The target is a bacterial helix-turn-helix transcriptional regulator.

Target sequence: MMKPSKIRERYAEQLVANFDSKFFKVLSEPVRVQILKFLILNGSSDIGSIAQALPQDRSVISRHLKFMHEAEILSCEKVSRNVYYDVNAGAIREKLESIAVSIAKCMAECGPCAR

Starting minibinder sequence: SMTVEEKIAAFEEKKSLLQTLKSNMEEFYNVLTGPSNRGKKAEVKRIIDLINEVLSGLQDPIDMLEDILAS

Predicted structure:
Amino acid sequence: MMKPSKIRERYAEQLVANFDSKFFKVLSEPVRVQILKFLILNGSSDIGSIAQALPQDRSVISRHLKFMHEAEILSCEKVSRNVYYDVNAGAIREKLESIAVSIAKCMAECGPCAR
Amino acid sequence: SMTVEEKIAAFEEKKSLLQTLKSNMEEFYNVLTGPSNRGKKAEVKRIIDLINEVLSGLQDPIDMLEDILAS
């Protein structure tokens, strides 16, 4: 029979593992937060417009945009021959809601840890 | 596998990152003015509210793990 502290530790470990690591990896880079700022203020934009607003070179910005799109933080749309990025606000809300739900579930399940 | 201290540090790191995002979103909220930005302003507000909910919730597993260290 596991001690209550060991059961609680296991649930905390599962909670950490269930966090969307790509979402938090976006947050860990100041450049990516600046990209979010630009897109919130300016709306859907191509890479040239984004890169003009930031000090990093175009190739660095492109790599960040690709990662942020793979993480579902940004949407990507072709309009004619151009590719535009925008903030995927719905996905951001869903990720935050999922994290909040996961915390609540973990704490509720950890309460009766005497099994 | 992570130690209890390392798990606490992982949760504290997530809290710190979300606090930084919250600060940036609050700045965006304040600069989004006028009727053309009403939708964006409301969307930014919903994100801020969710960040606050997550930040408040993250203290619970930290407290639980700190109790383990104290026992």
């Amino acid at each position: 029979m596991m001690k209550p502290s060991k059961i609680r530790e296991r649930y905390a470990e599962q909670l950490v593992a269930n966090f969307d690591s790509k979402f938090f990896k976006v947050l860990s880079e100041p450049v990516r937060v600046q990209i979010l700022k630009f897109l919130i203020l300016n709306g859907s934009s191509d890479i040239g417009s984004i890169a003009q607003a930031l000090p990093q070179d175009r190739s660095v910005i492109s790599r960040h945009l690709k990662f942020m799109h793979e993480a579902e933080i940004l949407s990507c749309e072709k309009v004619s021959r151009n590719v535009y990025y925008d903030v995927n606000a719905g996905a951001i809300r869903e990720k935050l809601e999922s994290i909040a739900v996961s915390i609540a579930k973990c704490m509720a399940e950890c309460g009766p840890c005497a099994r | 596998s992570m130690t209890v201290e390392e798990k606490i540090a992982a949760f504290e790191e997530k809290k710190s990152l979300l606090q930084t995002l919250k600060s940036n979103m609050e700045e965006f909220y304040n600069v989004l003015t006028g009727p053309s930005n009403r939708g964006k302003k409301a969307e930014v507000k919903r994100i801020i509210d969710l960040i606050n909910e997550v930040l408040s919730g993250l203290q619970d597993p930290i407290d639980m793990l700190e109790d383990i260290l104290a026992s």

All structures here are computed rather than measured, and each change in binding reflects how a structure prediction model scores that variant's interface.

## Step 1: P61->V

What does P61->V do in the binder's second helix? It is predicted to boost binding. The proline lies against the target's L15, whereas valine meets M107, and the binder's L18 picks up the target's F23. Binder residues I47 and I68 give up contacts with target I92 and E9. Proline lacks a backbone amide hydrogen, so valine may make a more regular helix while keeping the site nonpolar. This variant becomes the current lead.

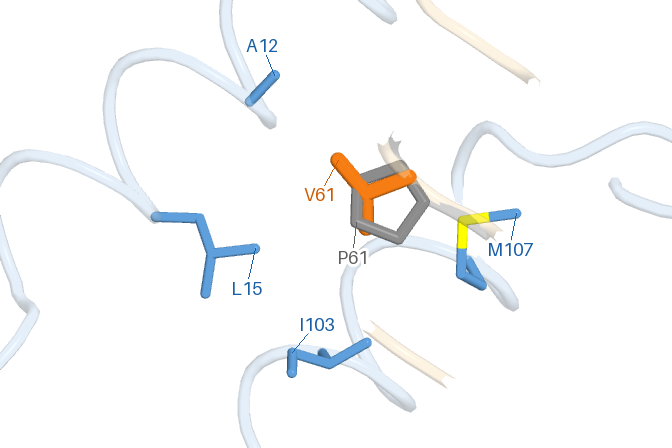
P61->V with target A12, L15, I103 and M107; in the close-ups, the old side chain is gray, the new one orange and the target's residues blue. These views use one predicted model apiece and draw its polar contacts as dashes; the text follows the consensus of the predictions, so the two can differ.

## Step 2: L65->D

How does the current lead take L65->D, one turn further along? The calculation strongly disfavors it. Leucine covers the target's A12, but aspartate leaves that residue and only grazes R8. The binder's L18 also loses target F23. A short, charged side chain is probably a poor cover for alanine's methyl group, even with an arginine nearby. L65 stays.

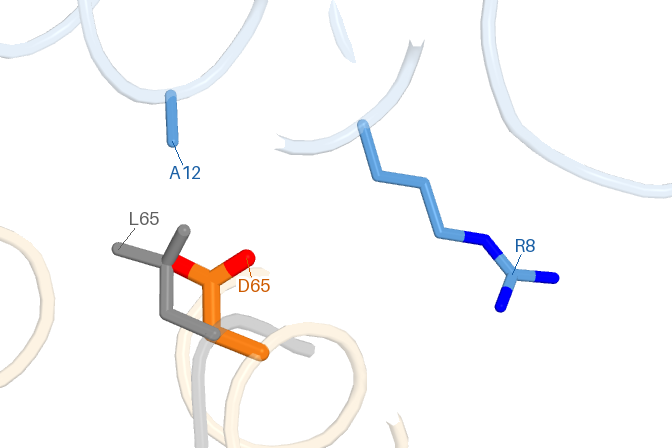
L65->D beside the target's R8 and A12.

## Step 3: F11->W

Does F11->W, in the first helix, help or hurt? The variant is expected to be a much weaker binder. Phenylalanine nestles among the target's A12, L15, V16 and F19. Tryptophan keeps all but A12, and the binder's V61 comes away from target M107, although its K7 gains a salt bridge to target E13. The larger ring may not fit this hydrophobic patch without displacing the binder. The edit is dropped.

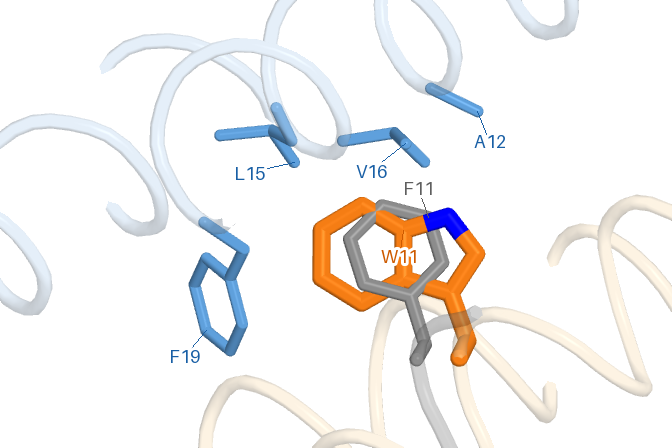
F11->W among the target's A12, L15, V16 and F19.

## Step 4: V4->H

What follows from V4->H, near the start of the first helix? The result is far inferior by the score. Both side chains touch the target's E9, so the visible differences lie elsewhere: binder M2 and K7 reach target V16, while binder L18 and I68 lose target F23 and S5. A polar ring may shift how the helices sit, though the contacts do not clearly explain so large a drop. V4 remains.

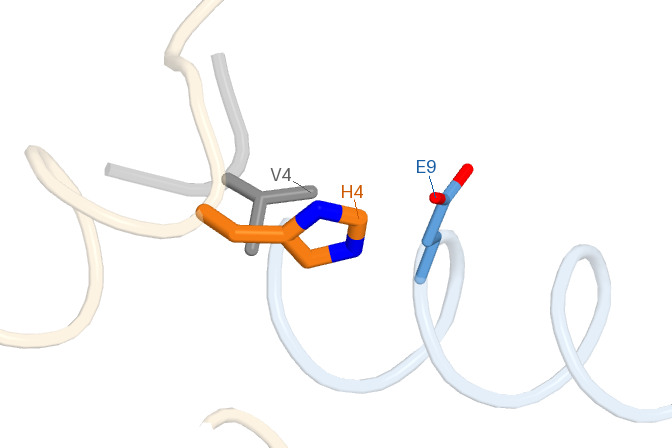
V4->H next to the target's E9.

## Step 5: E43->Q and I47->V

How do E43->Q and I47->V fare together in the second helix? They are predicted to diminish binding sharply. The glutamate rests against the target's A89 and forms a salt bridge with R93, while neutral glutamine finds no lasting partner. At position 47, both isoleucine and valine merely skim target I92 and L96. The lost charge pair is a plausible cause, but the effects of the two edits cannot be separated. Neither is kept.

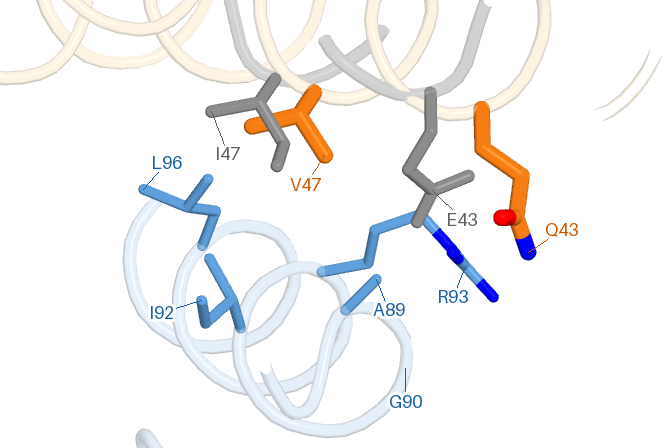
E43->Q and I47->V with the target's A89, G90, I92, R93 and L96.

## Step 6: K7->M

What comes of K7->M in the first helix? This edit is favored by the calculation. In the current lead, lysine leans on the target's E13, whereas methionine spreads across E9, A12, E13 and V16. The binder's M2 gains a backbone hydrogen bond to target E13 and a contact with V16, and its I47 returns to target I92. Despite the nearby acids, a flexible, uncharged chain seems well suited to covering the alanine, the valine and the glutamates' carbon stems. The current lead now carries both P61->V and K7->M.

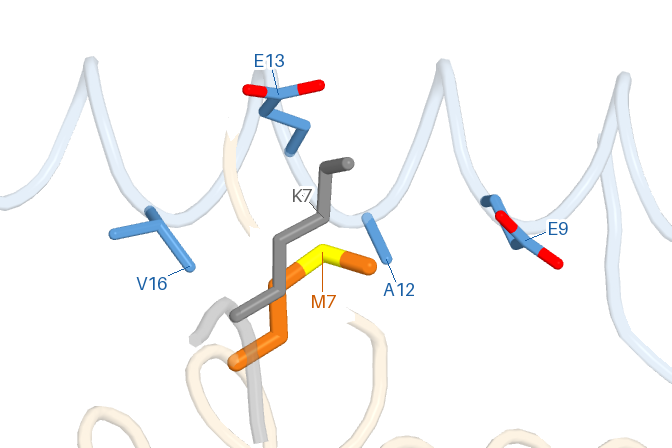
K7->M with the target's E9, A12, E13 and V16.

## Step 7: M7->Y

And if the same position changes again, with M7->Y? Predicted binding is greatly diminished. Tyrosine keeps the target's A12, E13 and V16 but lets go of E9. Binder M2 loses its hydrogen bond to target E13, and both M2 and A10 of the binder part from target V16. A rigid ring probably cannot follow this surface as methionine does. M7 is retained.

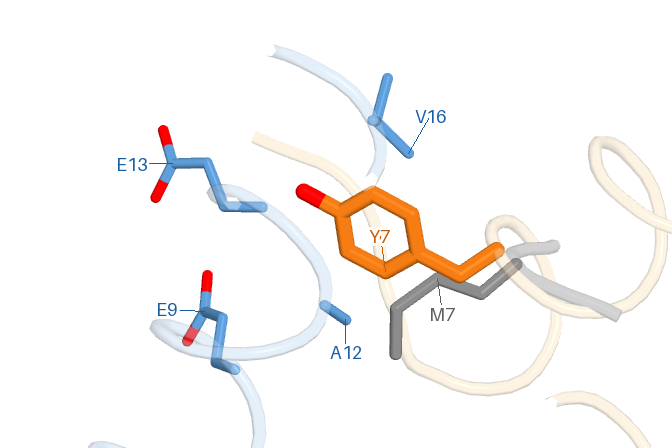
M7->Y with the target's E9, A12, E13 and V16.

## Step 8: L18->Y and L65->F

What happens with an aromatic ring in each helix, from L18->Y and L65->F? The calculation heavily disfavors the pair. Tyrosine keeps leucine's contact with the target's F24 and adds L96, while phenylalanine still meets A12. New contacts form, including a salt bridge from binder K14 to target D20, but binder V4, M7 and F11 lose target E9, E13 and F19, respectively. Added bulk may pry the first helix out of place, though either ring could be responsible. Both edits are discarded.

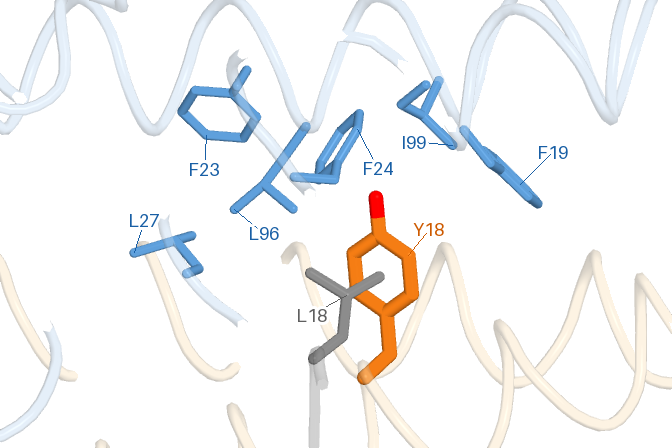
L18->Y among the target's F19, F23, F24, L27, L96 and I99.

## Step 9: E27->D

Does E27->D, late in the first helix, matter? The score is about level with that of the current lead. Glutamate only brushes the target's K37 here, and the shorter aspartate holds no consistent contact. There seems to be little interaction to lose. The current lead keeps E27.

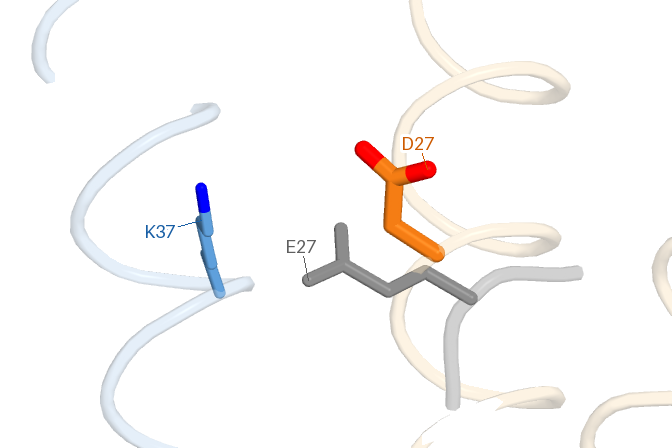
E27->D near the target's K37.

## Step 10: S1->D

What about S1->D at the binder's N-terminus? Predicted binding hardly moves. Serine makes glancing contact with the target's E13, and aspartate puts a like charge beside it. A chain end is often mobile and exposed to water, which may soften the repulsion. The edit is not carried forward.

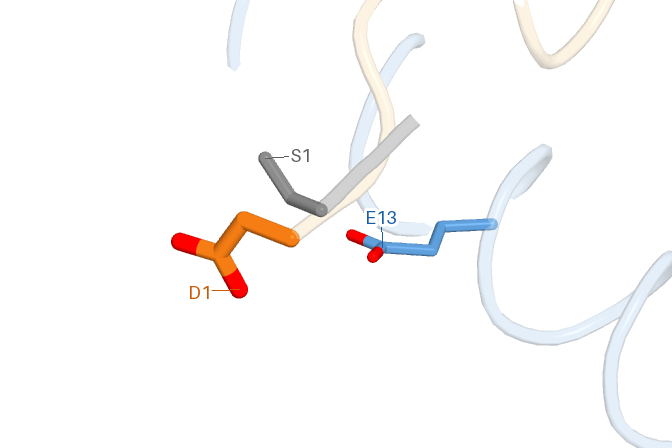
S1->D near the target's E13.

## Step 11: I51->V

How does I51->V play out in the middle of the second helix? The calculation neither favors nor disfavors it. Isoleucine and valine both sit against the target's L96, so the extra carbon appears unnecessary for this hydrophobic contact. I51 stays in place.

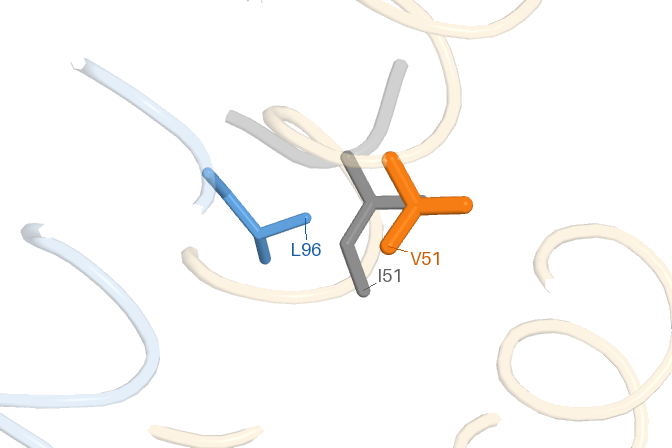
I51->V against the target's L96.

## Step 12: S1->N

Back at the N-terminus, what is the effect of S1->N? The variant is expected to bind about as well as the current lead. Asparagine, like serine, has only slight contact with the target's E13. Together with the aspartate result, this suggests that the position contributes little. Serine is kept.

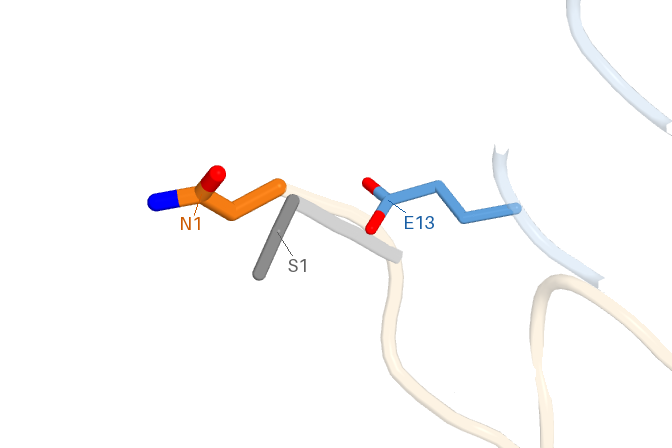
S1->N near the target's E13.

## Step 13: M64->G

What does M64->G, which removes a side chain from the second helix, bring about? The score is essentially unchanged. Methionine lies against the target's R8 and C110, while glycine scarcely reaches R8 and R115. Binder A10 and E53 lose target V16 and A100. Meanwhile binder E27 and F28 gain target L41 and V87, and binder K40 forms a salt bridge with target D86. These gains may offset the losses, or methionine may simply add little. The current lead stands.

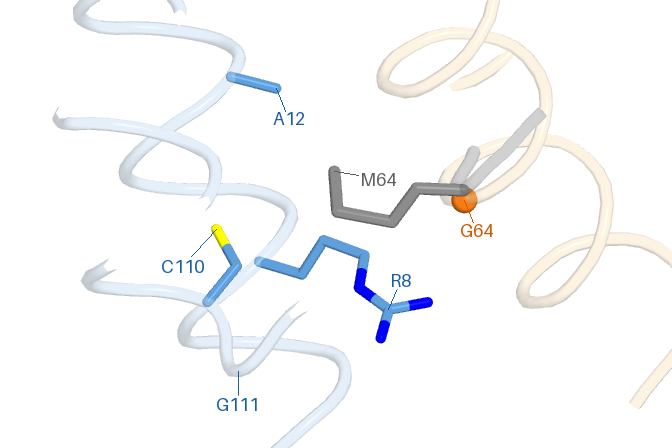
M64->G with the target's R8, A12, C110 and G111.

## Step 14: V4->I

How does position 4 respond to V4->I? The edit makes no real difference to predicted binding. Isoleucine meets the target's E9 just as valine does, although binder A10 slips off target V16. Set beside the histidine result, this suggests that the site accepts a branched aliphatic chain more readily than a polar ring. Valine remains.

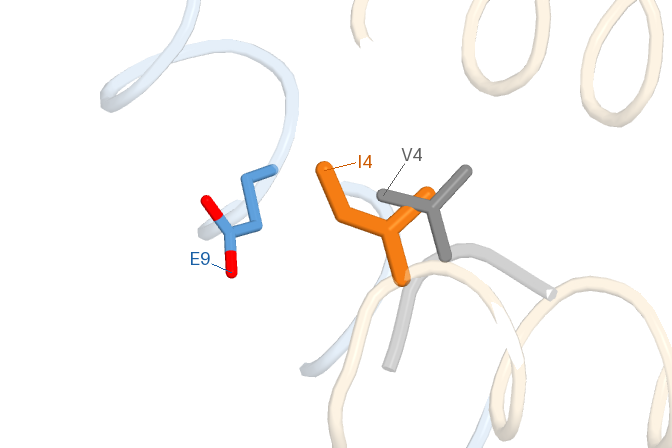
V4->I next to the target's E9.

## Step 15: F11->V and R46->E

Where do F11->V in the first helix and R46->E in the second leave the design? It is roughly equal to the current lead by the score. Valine keeps the target's F19 but gives up phenylalanine's contacts with A12, L15 and V16. The binder's R46 presses against the like-charged target R93, and glutamate removes that pairing while hardly touching R93. Relief of repulsion could be balancing lost packing, or both edits could be mild. Neither is adopted.

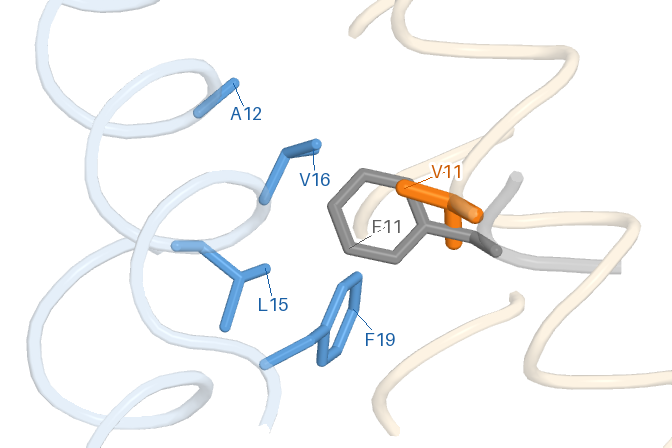
F11->V among the target's A12, L15, V16 and F19.

## Step 16: K14->L and M64->E

What results from K14->L in the first helix combined with M64->E in the second? A much weaker binder is expected. Leucine touches the target's F19 and F24, as lysine does. Glutamate trades methionine's contact with C110 for M107 and forms a salt bridge with R8. Binder L17 moves from target L27 and S28 to K25, which also pairs with the binder's own E13, and binder E53 loses target A100.

The new salt bridges are evidently not enough. Since glycine is tolerated at position 64, losing methionine is an unlikely explanation by itself. The added charge or the loss of K14 may be the cause, and both edits are set aside.

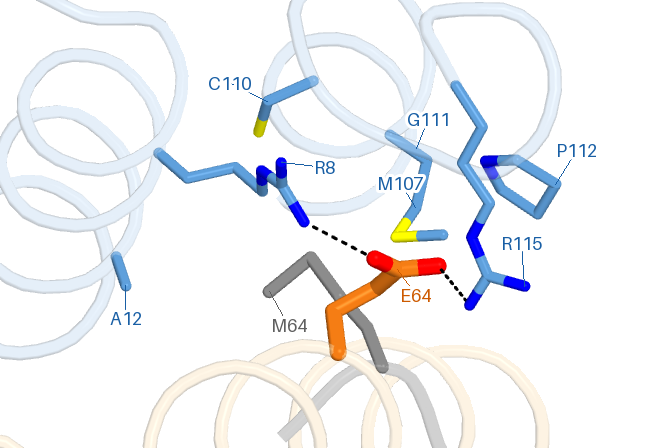
M64->E with the target's R8, A12, M107, C110, G111, P112 and R115.

## Step 17: D60->T

What does D60->T change in the second helix? Binding is predicted to stay much the same. Aspartate and threonine both rest on the target's M107, while binder I68 gains target E9 and binder A10 loses target V16. The contact with M107 apparently does not depend on charge. D60 is left as it is.

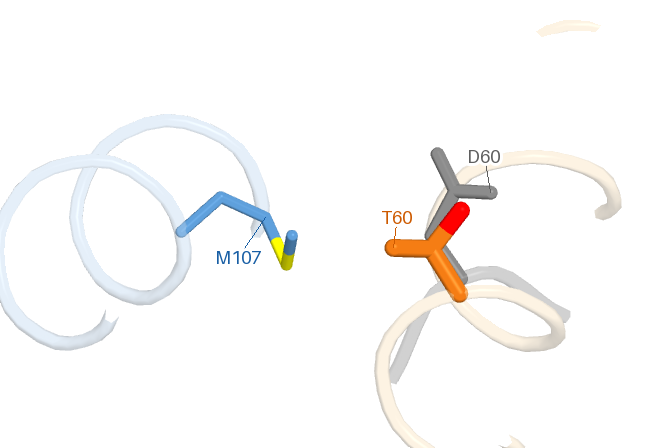
D60->T against the target's M107.

## Step 18: L18->A and V54->I

How does the design respond to L18->A in the first helix together with V54->I in the second? The pair is superior by the score. Alanine still contacts the target's F24, and isoleucine extends valine's hold on I99 and A100 to L96 and I103. Binder K14 moves from target F24 to V16 and hydrogen-bonds to S21, and binder M2 adds contact with target E13. Binder F11 and L17 lose target F19 and L27. Less bulk on one helix and more on the other may improve the fit, but neither edit can be credited alone. Both enter the current lead.

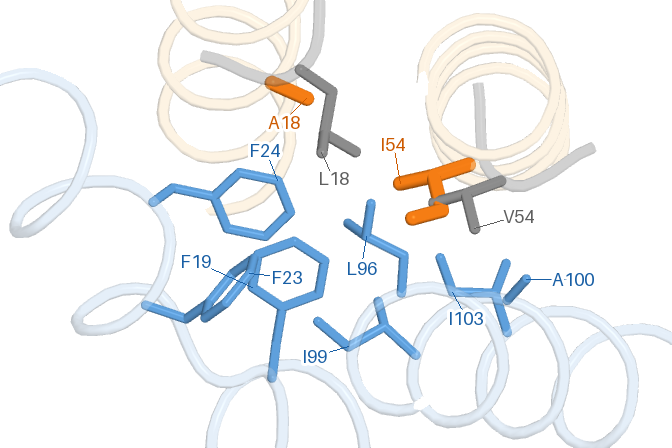
V54->I and L18->A with the target's F19, F23, F24, L96, I99, A100 and I103.

## The resulting design

The best design overall carries K7->M, L18->A, V54->I and P61->V. It is far superior to the starting design by the score, and its interface is predicted with confidence.

Final sequence: SMTVEEMIAAFEEKKSLAQTLKSNMEEFYNVLTGPSNRGKKAEVKRIIDLINEILSGLQDVIDMLEDILAS

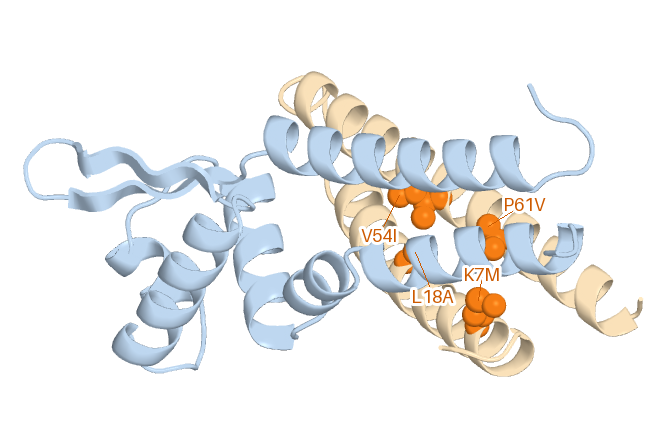
The whole final complex, with the target pale blue, the binder pale orange and the side chains that differ from the start as orange spheres.

## What this target wants

The predictions favor two helices that cover the target's hydrophobic surface with closely fitted side chains. On the binder's first helix, a flexible methionine at position 7 works beside F11 to cover target A12, L15 and V16, while L17, A18 and L21 gather around target F24. Binder F28 lies against target V33, L36 and I40, though it is never varied.

On the second helix, the predictions favor aliphatic side chains: L50, I51, I54 and L58 along the target's L96 to I103 stretch, valine at 61 against target M107, and leucine at 65 over target A12. Alanine at 18 and isoleucine at 54 are supported only as a pair. Binder E43, opposite target R93, and K14, beside target S21, are prudent to keep, although each is changed only alongside another edit. Binder positions 1, 27, 60 and 64 tolerate some substitution, as do 4 and 51 between valine and isoleucine.

The calculation disfavors histidine at binder position 4, tyrosine at 7, tryptophan at 11, aspartate at 65, and rings placed together at 18 and 65. On this target, predicted binding appears to benefit more from a snug nonpolar fit than from larger rings or additional salt bridges.